Side-chain swaps in a minibinder against a bacterial RHS repeat domain-containing protein

Target, RHS repeat domain-containing protein (possibly a single domain of it): MRRQTDATGRRTAYEYDAYGRLTTLTNENGENYRFRYDVLDRVTEQTDPGGSRRAYGYNALNAVTAVIYGG

Starting binder: MSKEDRLEAAEFILMVLLYMRRDPRKYGSEVLKDKKGLSLLAKAAAIDELARIFPNILNGVSPRRKKGKRPSEKILDAYIEKVRKIIEEVKKQ

Predicted starting complex, target first:
């Protein structure tokens, strides 16, 4: 886990899976964003602070075509 | 999130898109080599207006990159235009 500390002692942190894909991003307020990926290494789900989710769909050109909110 | 934070995050996303447009295989990951880039990425993750663009930013800045996973230049140009409009709208608030 990688961590960065600002002048107030708060930390921005990020984590990667074994394949080098970003799986956790923590802001300076300690709020976590988590990411899941498909087999093509495209992010398919983002979990926001508090547990709300966004699901992402893509077309054949890898443009985002859908954002579906859950939670 | 404040107007200033939304503006800073949107301007960061624009910068990343412009770098990706110049060399779609390289420049996104180089932009995020420091602490400020990761903080701005976290702010951008929270902006609903950027939700249709942010996944392609995240995919493009990952340390693990596979060829052919980035949007085409035409799609990048459309994203750049959209983010410029978002920046202008945030400035009016």
């Amino acid at each position: 886990m990688r961590r960065q500390t600002d002048a107030t002692g708060r930390r921005t942190a990020y984590e990667y899976d074994a394949y080098g894909r970003l799986t956790t991003l923590t802001n300076e307020n300690g709020e976590n964003y988590r990411f899941r990926y498909d087999v093509l290494d495209r992010v398919t789900e983002q979990t926001d602070p508090g547990g709300s989710r966004r699901a992402y769909g893509y077309n054949a050109l890898n443009a985002v075509t859908a954002v579906i909110y859950g939670g | 999130m404040s107007k200033e934070d939304r503006l800073e995050a949107a301007e960061f996303i624009l910068m990343v898109l412009l770098y990706m447009r110049r060399d779609p295989r390289k420049y996104g990951s180089e932009v995020l080599k420091d602490k400020k880039g990761l903080s701005l990425l976290a702010k951008a993750a929270a902006i609903d207006e950027l939700a249709r663009i942010f996944p392609n930013i995240l995919n493009g800045v990952s340390p693990r990159r596979k060829k052919g996973k980035r949007p085409s230049e035409k799609i990048l140009d459309a994203y750049i235009e959209k983010v410029r409009k978002i920046i202008e709208e945030v400035k009016k608030q």

All structures and effects here come from computation, and none has been measured in the lab.

The first variant, binder Arg65 to Tyr, scores as no real change in predicted affinity. Neither side chain makes a steady target contact from this loop, which probably explains the indifference, although binder Arg64 gains contact with target Arg21. The starting design remains the reference.

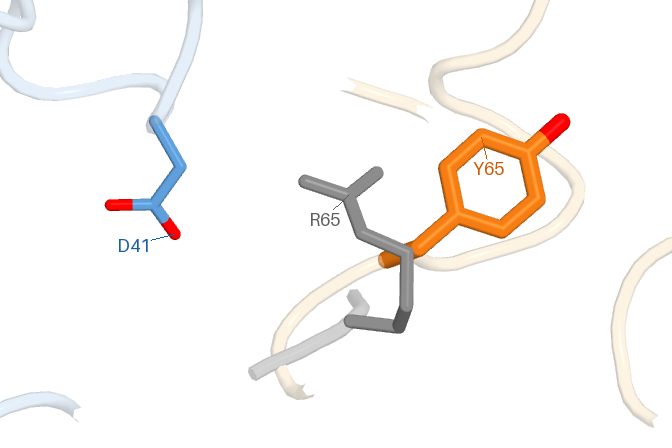
Arg65 to Tyr near target Asp41, with the old side chain gray, the new one orange and target residues blue. Here and below, any dashes link polar atoms that lie close in one sampled model; the text goes by what most predictions agree on, which may be fewer bonds.

Arg52 to Glu together with Pro63 to Val moves predicted affinity up. In binder helix 4, Arg52 hydrogen-bonds to the backbone of target Thr65, whereas Glu only grazes target Val64 and Val67. In the following loop, Pro63 rests on target Tyr16, while Val lies against target Gly20 and makes a backbone-to-backbone hydrogen bond with it. Valine has the backbone NH that proline lacks, which may help, but the credit cannot be split between the swaps. This variant becomes the reference.

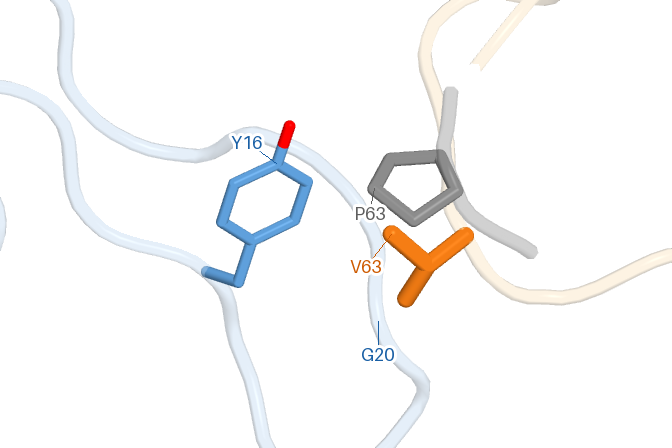
Pro63 to Val, with target Tyr16 and Gly20.

Ala51 to Leu is expected to weaken the complex. The small alanine in helix 4 sits against target Val67, and with leucine the binder can no longer be placed reliably. A bulky, purely nonpolar group may be a poor match for this spot, so Ala stays.

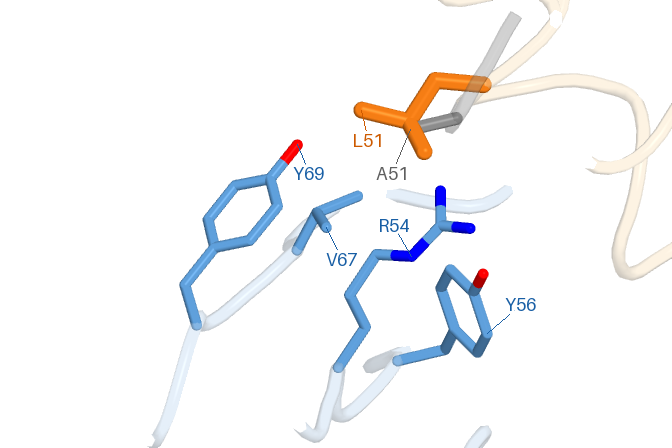
Ala51 to Leu, with target Arg54, Tyr56, Val67 and Tyr69.

There is reason to expect that Asn56 to Pro makes binding weaker. Asn56, in helix 4, hydrogen-bonds to the backbone of target Asn62. Proline cannot donate that bond and leans on target Val64 instead, as does binder Glu52. Binder Leu58 and Val63 also lose their packing with target Leu22 and Gly20, respectively, suggesting a wider shift. The reference is unchanged.

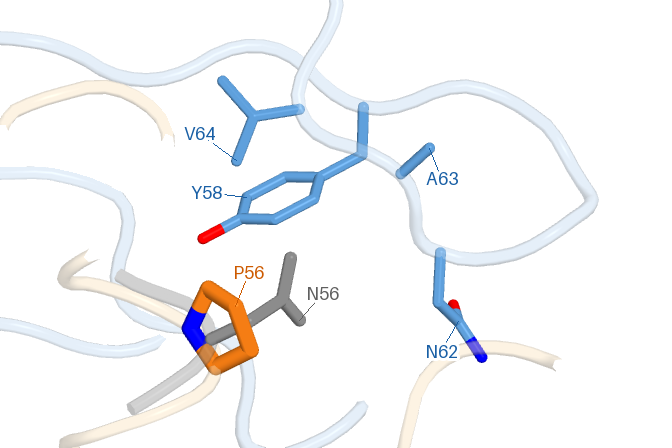
Asn56 to Pro, with target Asn62, Ala63 and Val64.

For Asn59 to Ala with Val63 to Pro, the computed call is that binding is down. Asn59, in helix 4, lies against target Arg42 and hydrogen-bonds to the backbone of target Val43, while alanine merely brushes target Asp41. The restored proline returns to target Tyr16 and gives up the Gly20 bond. Either lost backbone link could be responsible, and neither swap is kept.

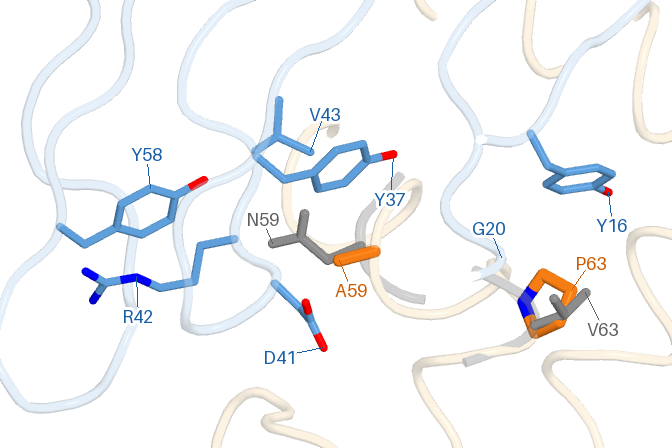
Asn59 to Ala and Val63 to Pro, with target Tyr16, Gly20, Asp41, Arg42 and Val43.

Ala51 to Asp scores as a gain in predicted affinity. Aspartate keeps alanine's contact with target Val67 and also reaches target Arg54 and Tyr69, forming a salt bridge with the arginine and a hydrogen bond with the tyrosine. Binder Ala45 loses its backbone bond to that arginine, apparently an affordable cost. Taken with the leucine result, this suggests the site has room beyond alanine for a group that complements its polar neighbors. This is the new reference.

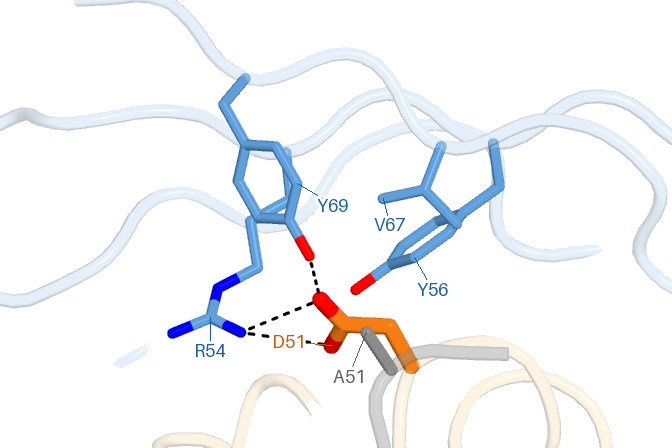
Ala51 to Asp, with target Arg54, Val67 and Tyr69.

Pro55 to Ser sends predicted affinity sharply down. The proline ring in helix 4 nestles among target Val43, Tyr56 and Val64, and the serine variant has no dependable bound arrangement. A small polar side chain probably cannot replace that snug nonpolar fit. Pro stays.

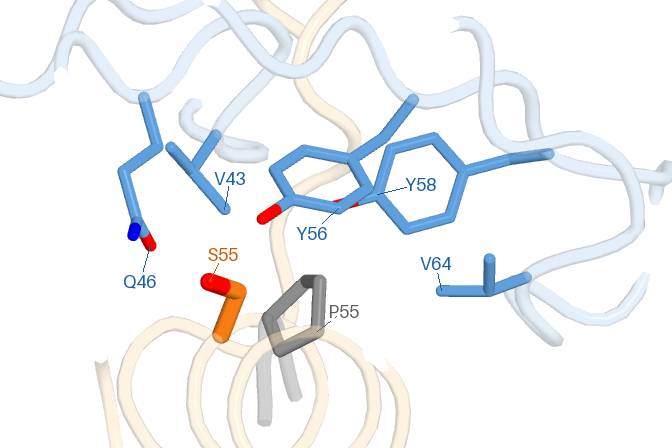
Pro55 to Ser, laid onto the earlier design's pose, with target Val43, Tyr56 and Val64.

Ile47 to Val is expected to leave the complex about as strong as before. Both side chains only skim target Arg54 from a binder loop, so one carbon fewer likely matters little. Elsewhere, binder Ala46 gains contact with target Tyr33 and binder Phe54 loses contact with target Phe35. The reference keeps Ile.

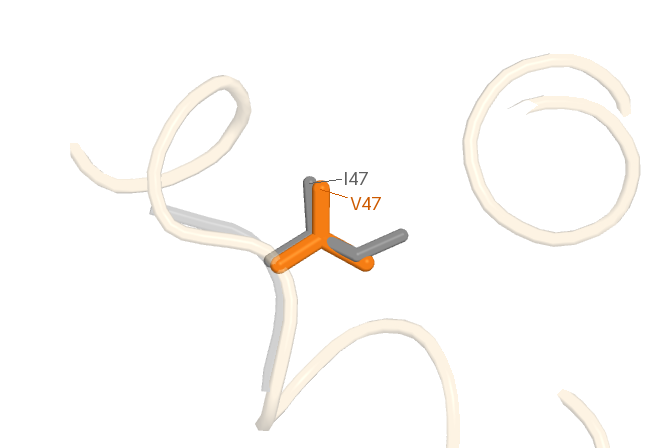
Ile47 to Val, with no target residue close enough to be drawn.

Glu52 to Ser plus Arg64 to Phe is likely, on the modelling, to make binding much weaker. Position 52 has only a glancing contact with target Val64 either way. Binder Arg64 lies along the target loop at Tyr19 and Gly20, which phenylalanine hardly reaches, and binder Ala46 picks up target Tyr33. The looser loop contact is a plausible cause, but the swaps are not tested apart. Both are dropped.

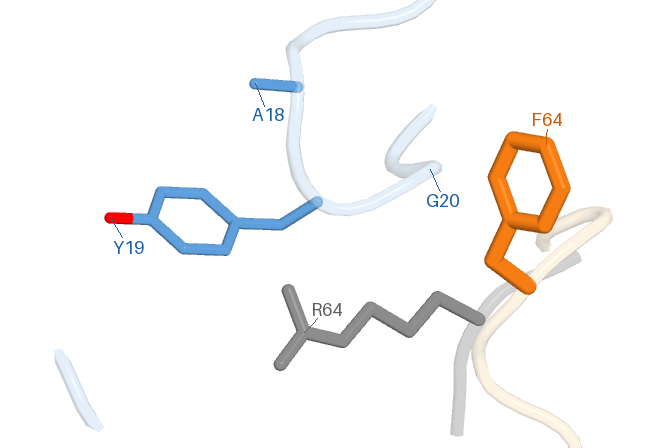
Arg64 to Phe, with target Tyr19 and Gly20.

The call for Leu58 to Thr is that predicted binding is far down. From helix 4, leucine fills a hydrophobic patch made of target Leu22, Phe35 and Val43. Threonine is shorter and partly polar, so it presumably leaves the patch poorly covered, and the model finds no convincing placement for the binder. Leu stays.

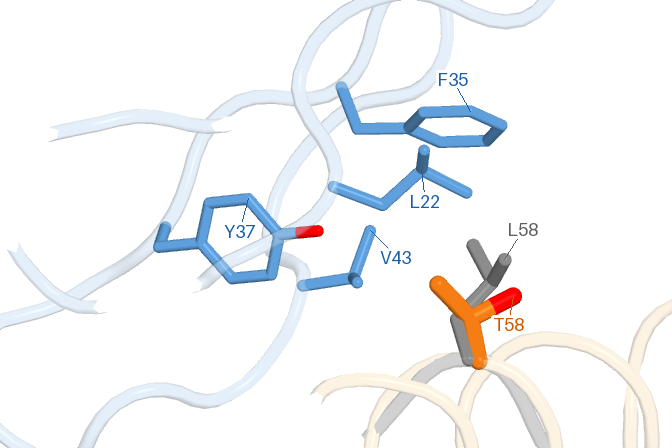
Leu58 to Thr, with target Leu22, Phe35 and Val43.

Asp48 to Glu scores as a loss in predicted affinity. Asp48, in helix 4, forms a salt bridge with target Arg54. Glutamate has the same charge but loses the bridge, coming only into light contact with target Arg54 and Tyr69. The extra methylene seems to put the carboxylate out of position, and the swap is not kept.

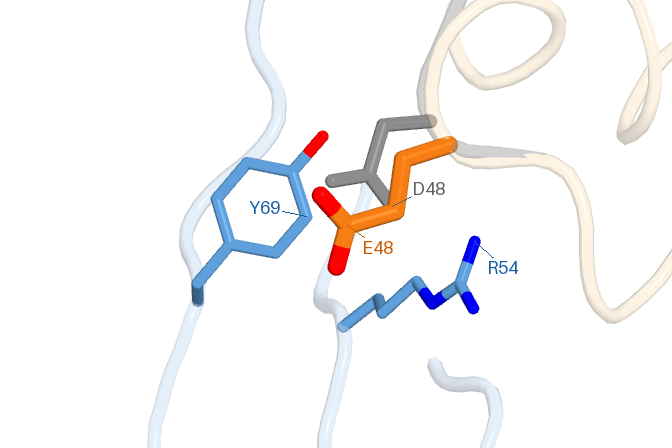
Asp48 to Glu, with target Arg54 and Tyr69.

With Asp48 to Gln and Arg64 to Tyr, predicted affinity goes down. Neutral glutamine rests on target Tyr69 and makes no salt bridge to target Arg54, although binder Ala45 regains its backbone bond to that arginine. Tyr64 keeps contact with target Gly20 but trades target Tyr19 for Tyr16. The missing bridge fits the glutamate result, yet either swap could contribute. The reference holds.

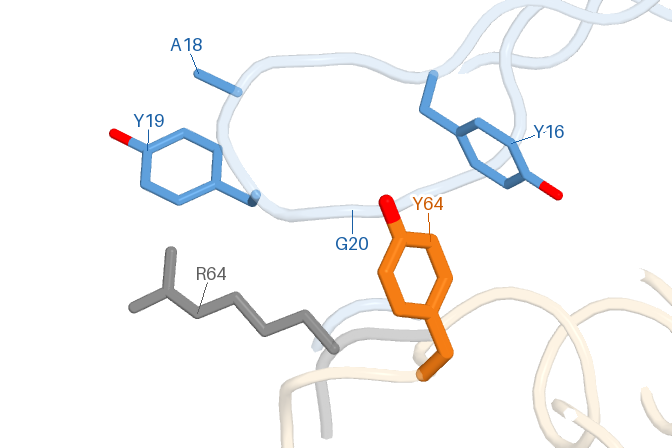
Arg64 to Tyr, with target Tyr16, Tyr19 and Gly20.

Pro55 to Phe is expected to weaken the complex greatly. Proline's seat among target Val43, Tyr56 and Val64 gives way to an uncertain binding mode. Since serine also fares badly, the site appears to need proline's compact nonpolar shape, its backbone constraint, or both. Pro stays again.

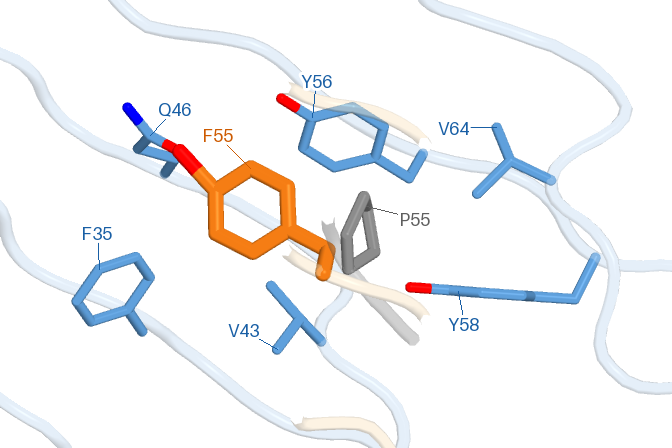
Pro55 to Phe, with target Val43, Tyr56 and Val64.

There is reason to expect much weaker binding from Phe54 to Tyr. In the reference, this helix 4 ring meets target Phe35, and with tyrosine no trustworthy complex emerges. The only addition is a hydroxyl, which may lack room or be buried without a partner. Phe is retained.

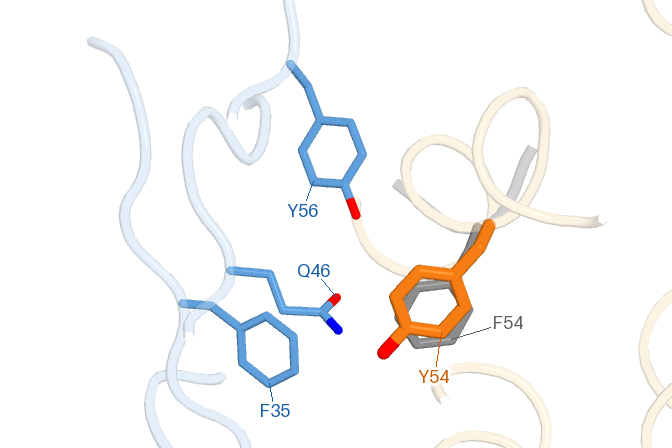
Phe54 to Tyr, with target Phe35, Gln46 and Tyr56.

For Ser39 to Asn, the computed call is that binding is about flat. Serine, in helix 3, hydrogen-bonds to target Glu28, while asparagine lies against target Thr12 instead. One modest contact seems to offset the other, and the reference keeps Ser.

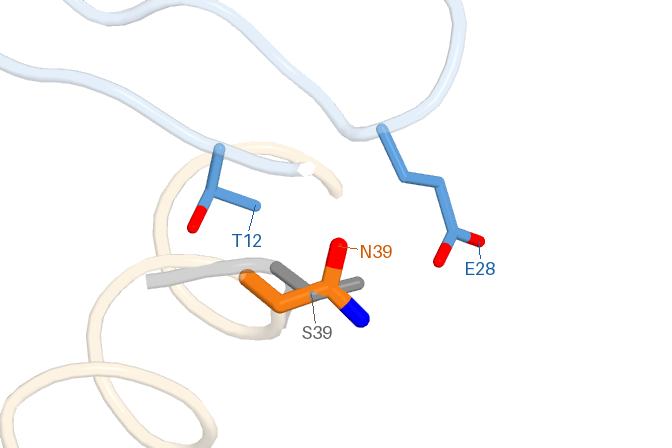
Ser39 to Asn, with target Thr12 and Glu28.

Leu32 to Gln scores as a large loss in predicted affinity. Leucine, in helix 2, makes only slight contact with target Tyr16, and glutamine actually gains a hydrogen bond to it, so the contacts do not explain the drop. Leucine may help hold the binder's own fold, but that is a guess. The swap is discarded.

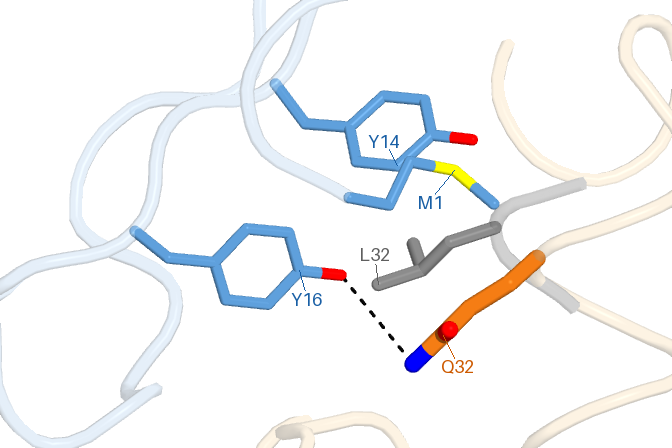
Leu32 to Gln, with target Tyr14 and Tyr16.

Leu38 to Val moves predicted affinity up. In helix 3, leucine rests on target Tyr14, while valine contacts both Tyr14 and Thr12. Binder Leu32 now reaches target Tyr14 too, and binder Ala42 and Ala46 settle on target Tyr33, with Ala42 leaving target Asn27. The shorter side chain may let the helix seat better against the target's strands. This variant becomes the reference.

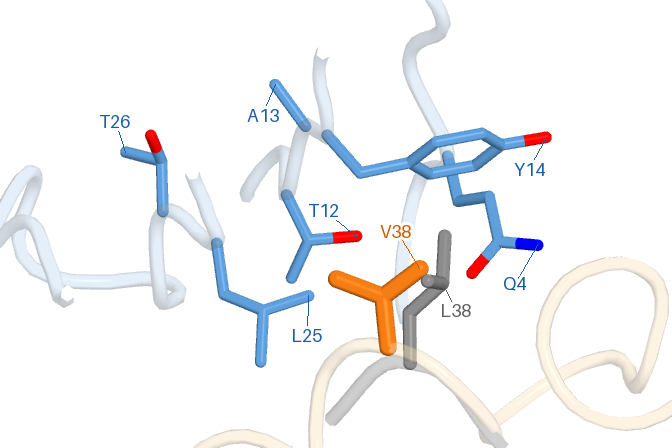
Leu38 to Val, with target Thr12, Tyr14 and Leu25.

That reference is the best design overall, carrying Leu38 to Val, Ala51 to Asp, Arg52 to Glu and Pro63 to Val. It is predicted to bind far better than the starting design, with a confidently modelled interface.

Final binder: MSKEDRLEAAEFILMVLLYMRRDPRKYGSEVLKDKKGVSLLAKAAAIDELDEIFPNILNGVSVRRKKGKRPSEKILDAYIEKVRKIIEEVKKQ

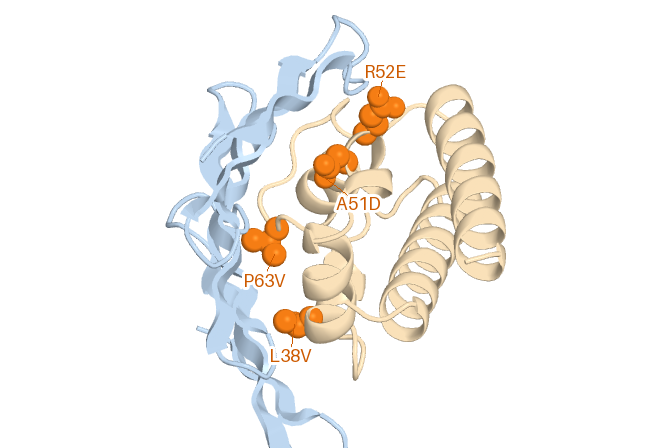
The final complex, with the target pale blue, the binder pale orange and side chains that differ from the start as orange spheres.

The predictions favor a closely fitted nonpolar core on binder helix 4: Phe54 against target Phe35, Pro55 among target Val43, Tyr56 and Val64, and Leu58 on target Phe35 and Val43. Beside it, they favor short acidic side chains at binder positions 48 and 51, both paired with target Arg54. Helix 3 does better with a compact valine at 38, over target Thr12 and Tyr14. Hydrogen bonds to the target backbone from binder Asn56, Asn59 and Val63 look worth keeping, as does binder Arg64 along the target's Tyr19 loop, though positions 59, 63 and 64 are only changed in paired swaps.

The modelled results argue against adding polarity or bulk to the core, lengthening Asp48, or placing leucine at 51, proline at 56 or glutamine at 32. Binder positions 39, 47 and 65 tolerate the swaps tried, with no predicted benefit.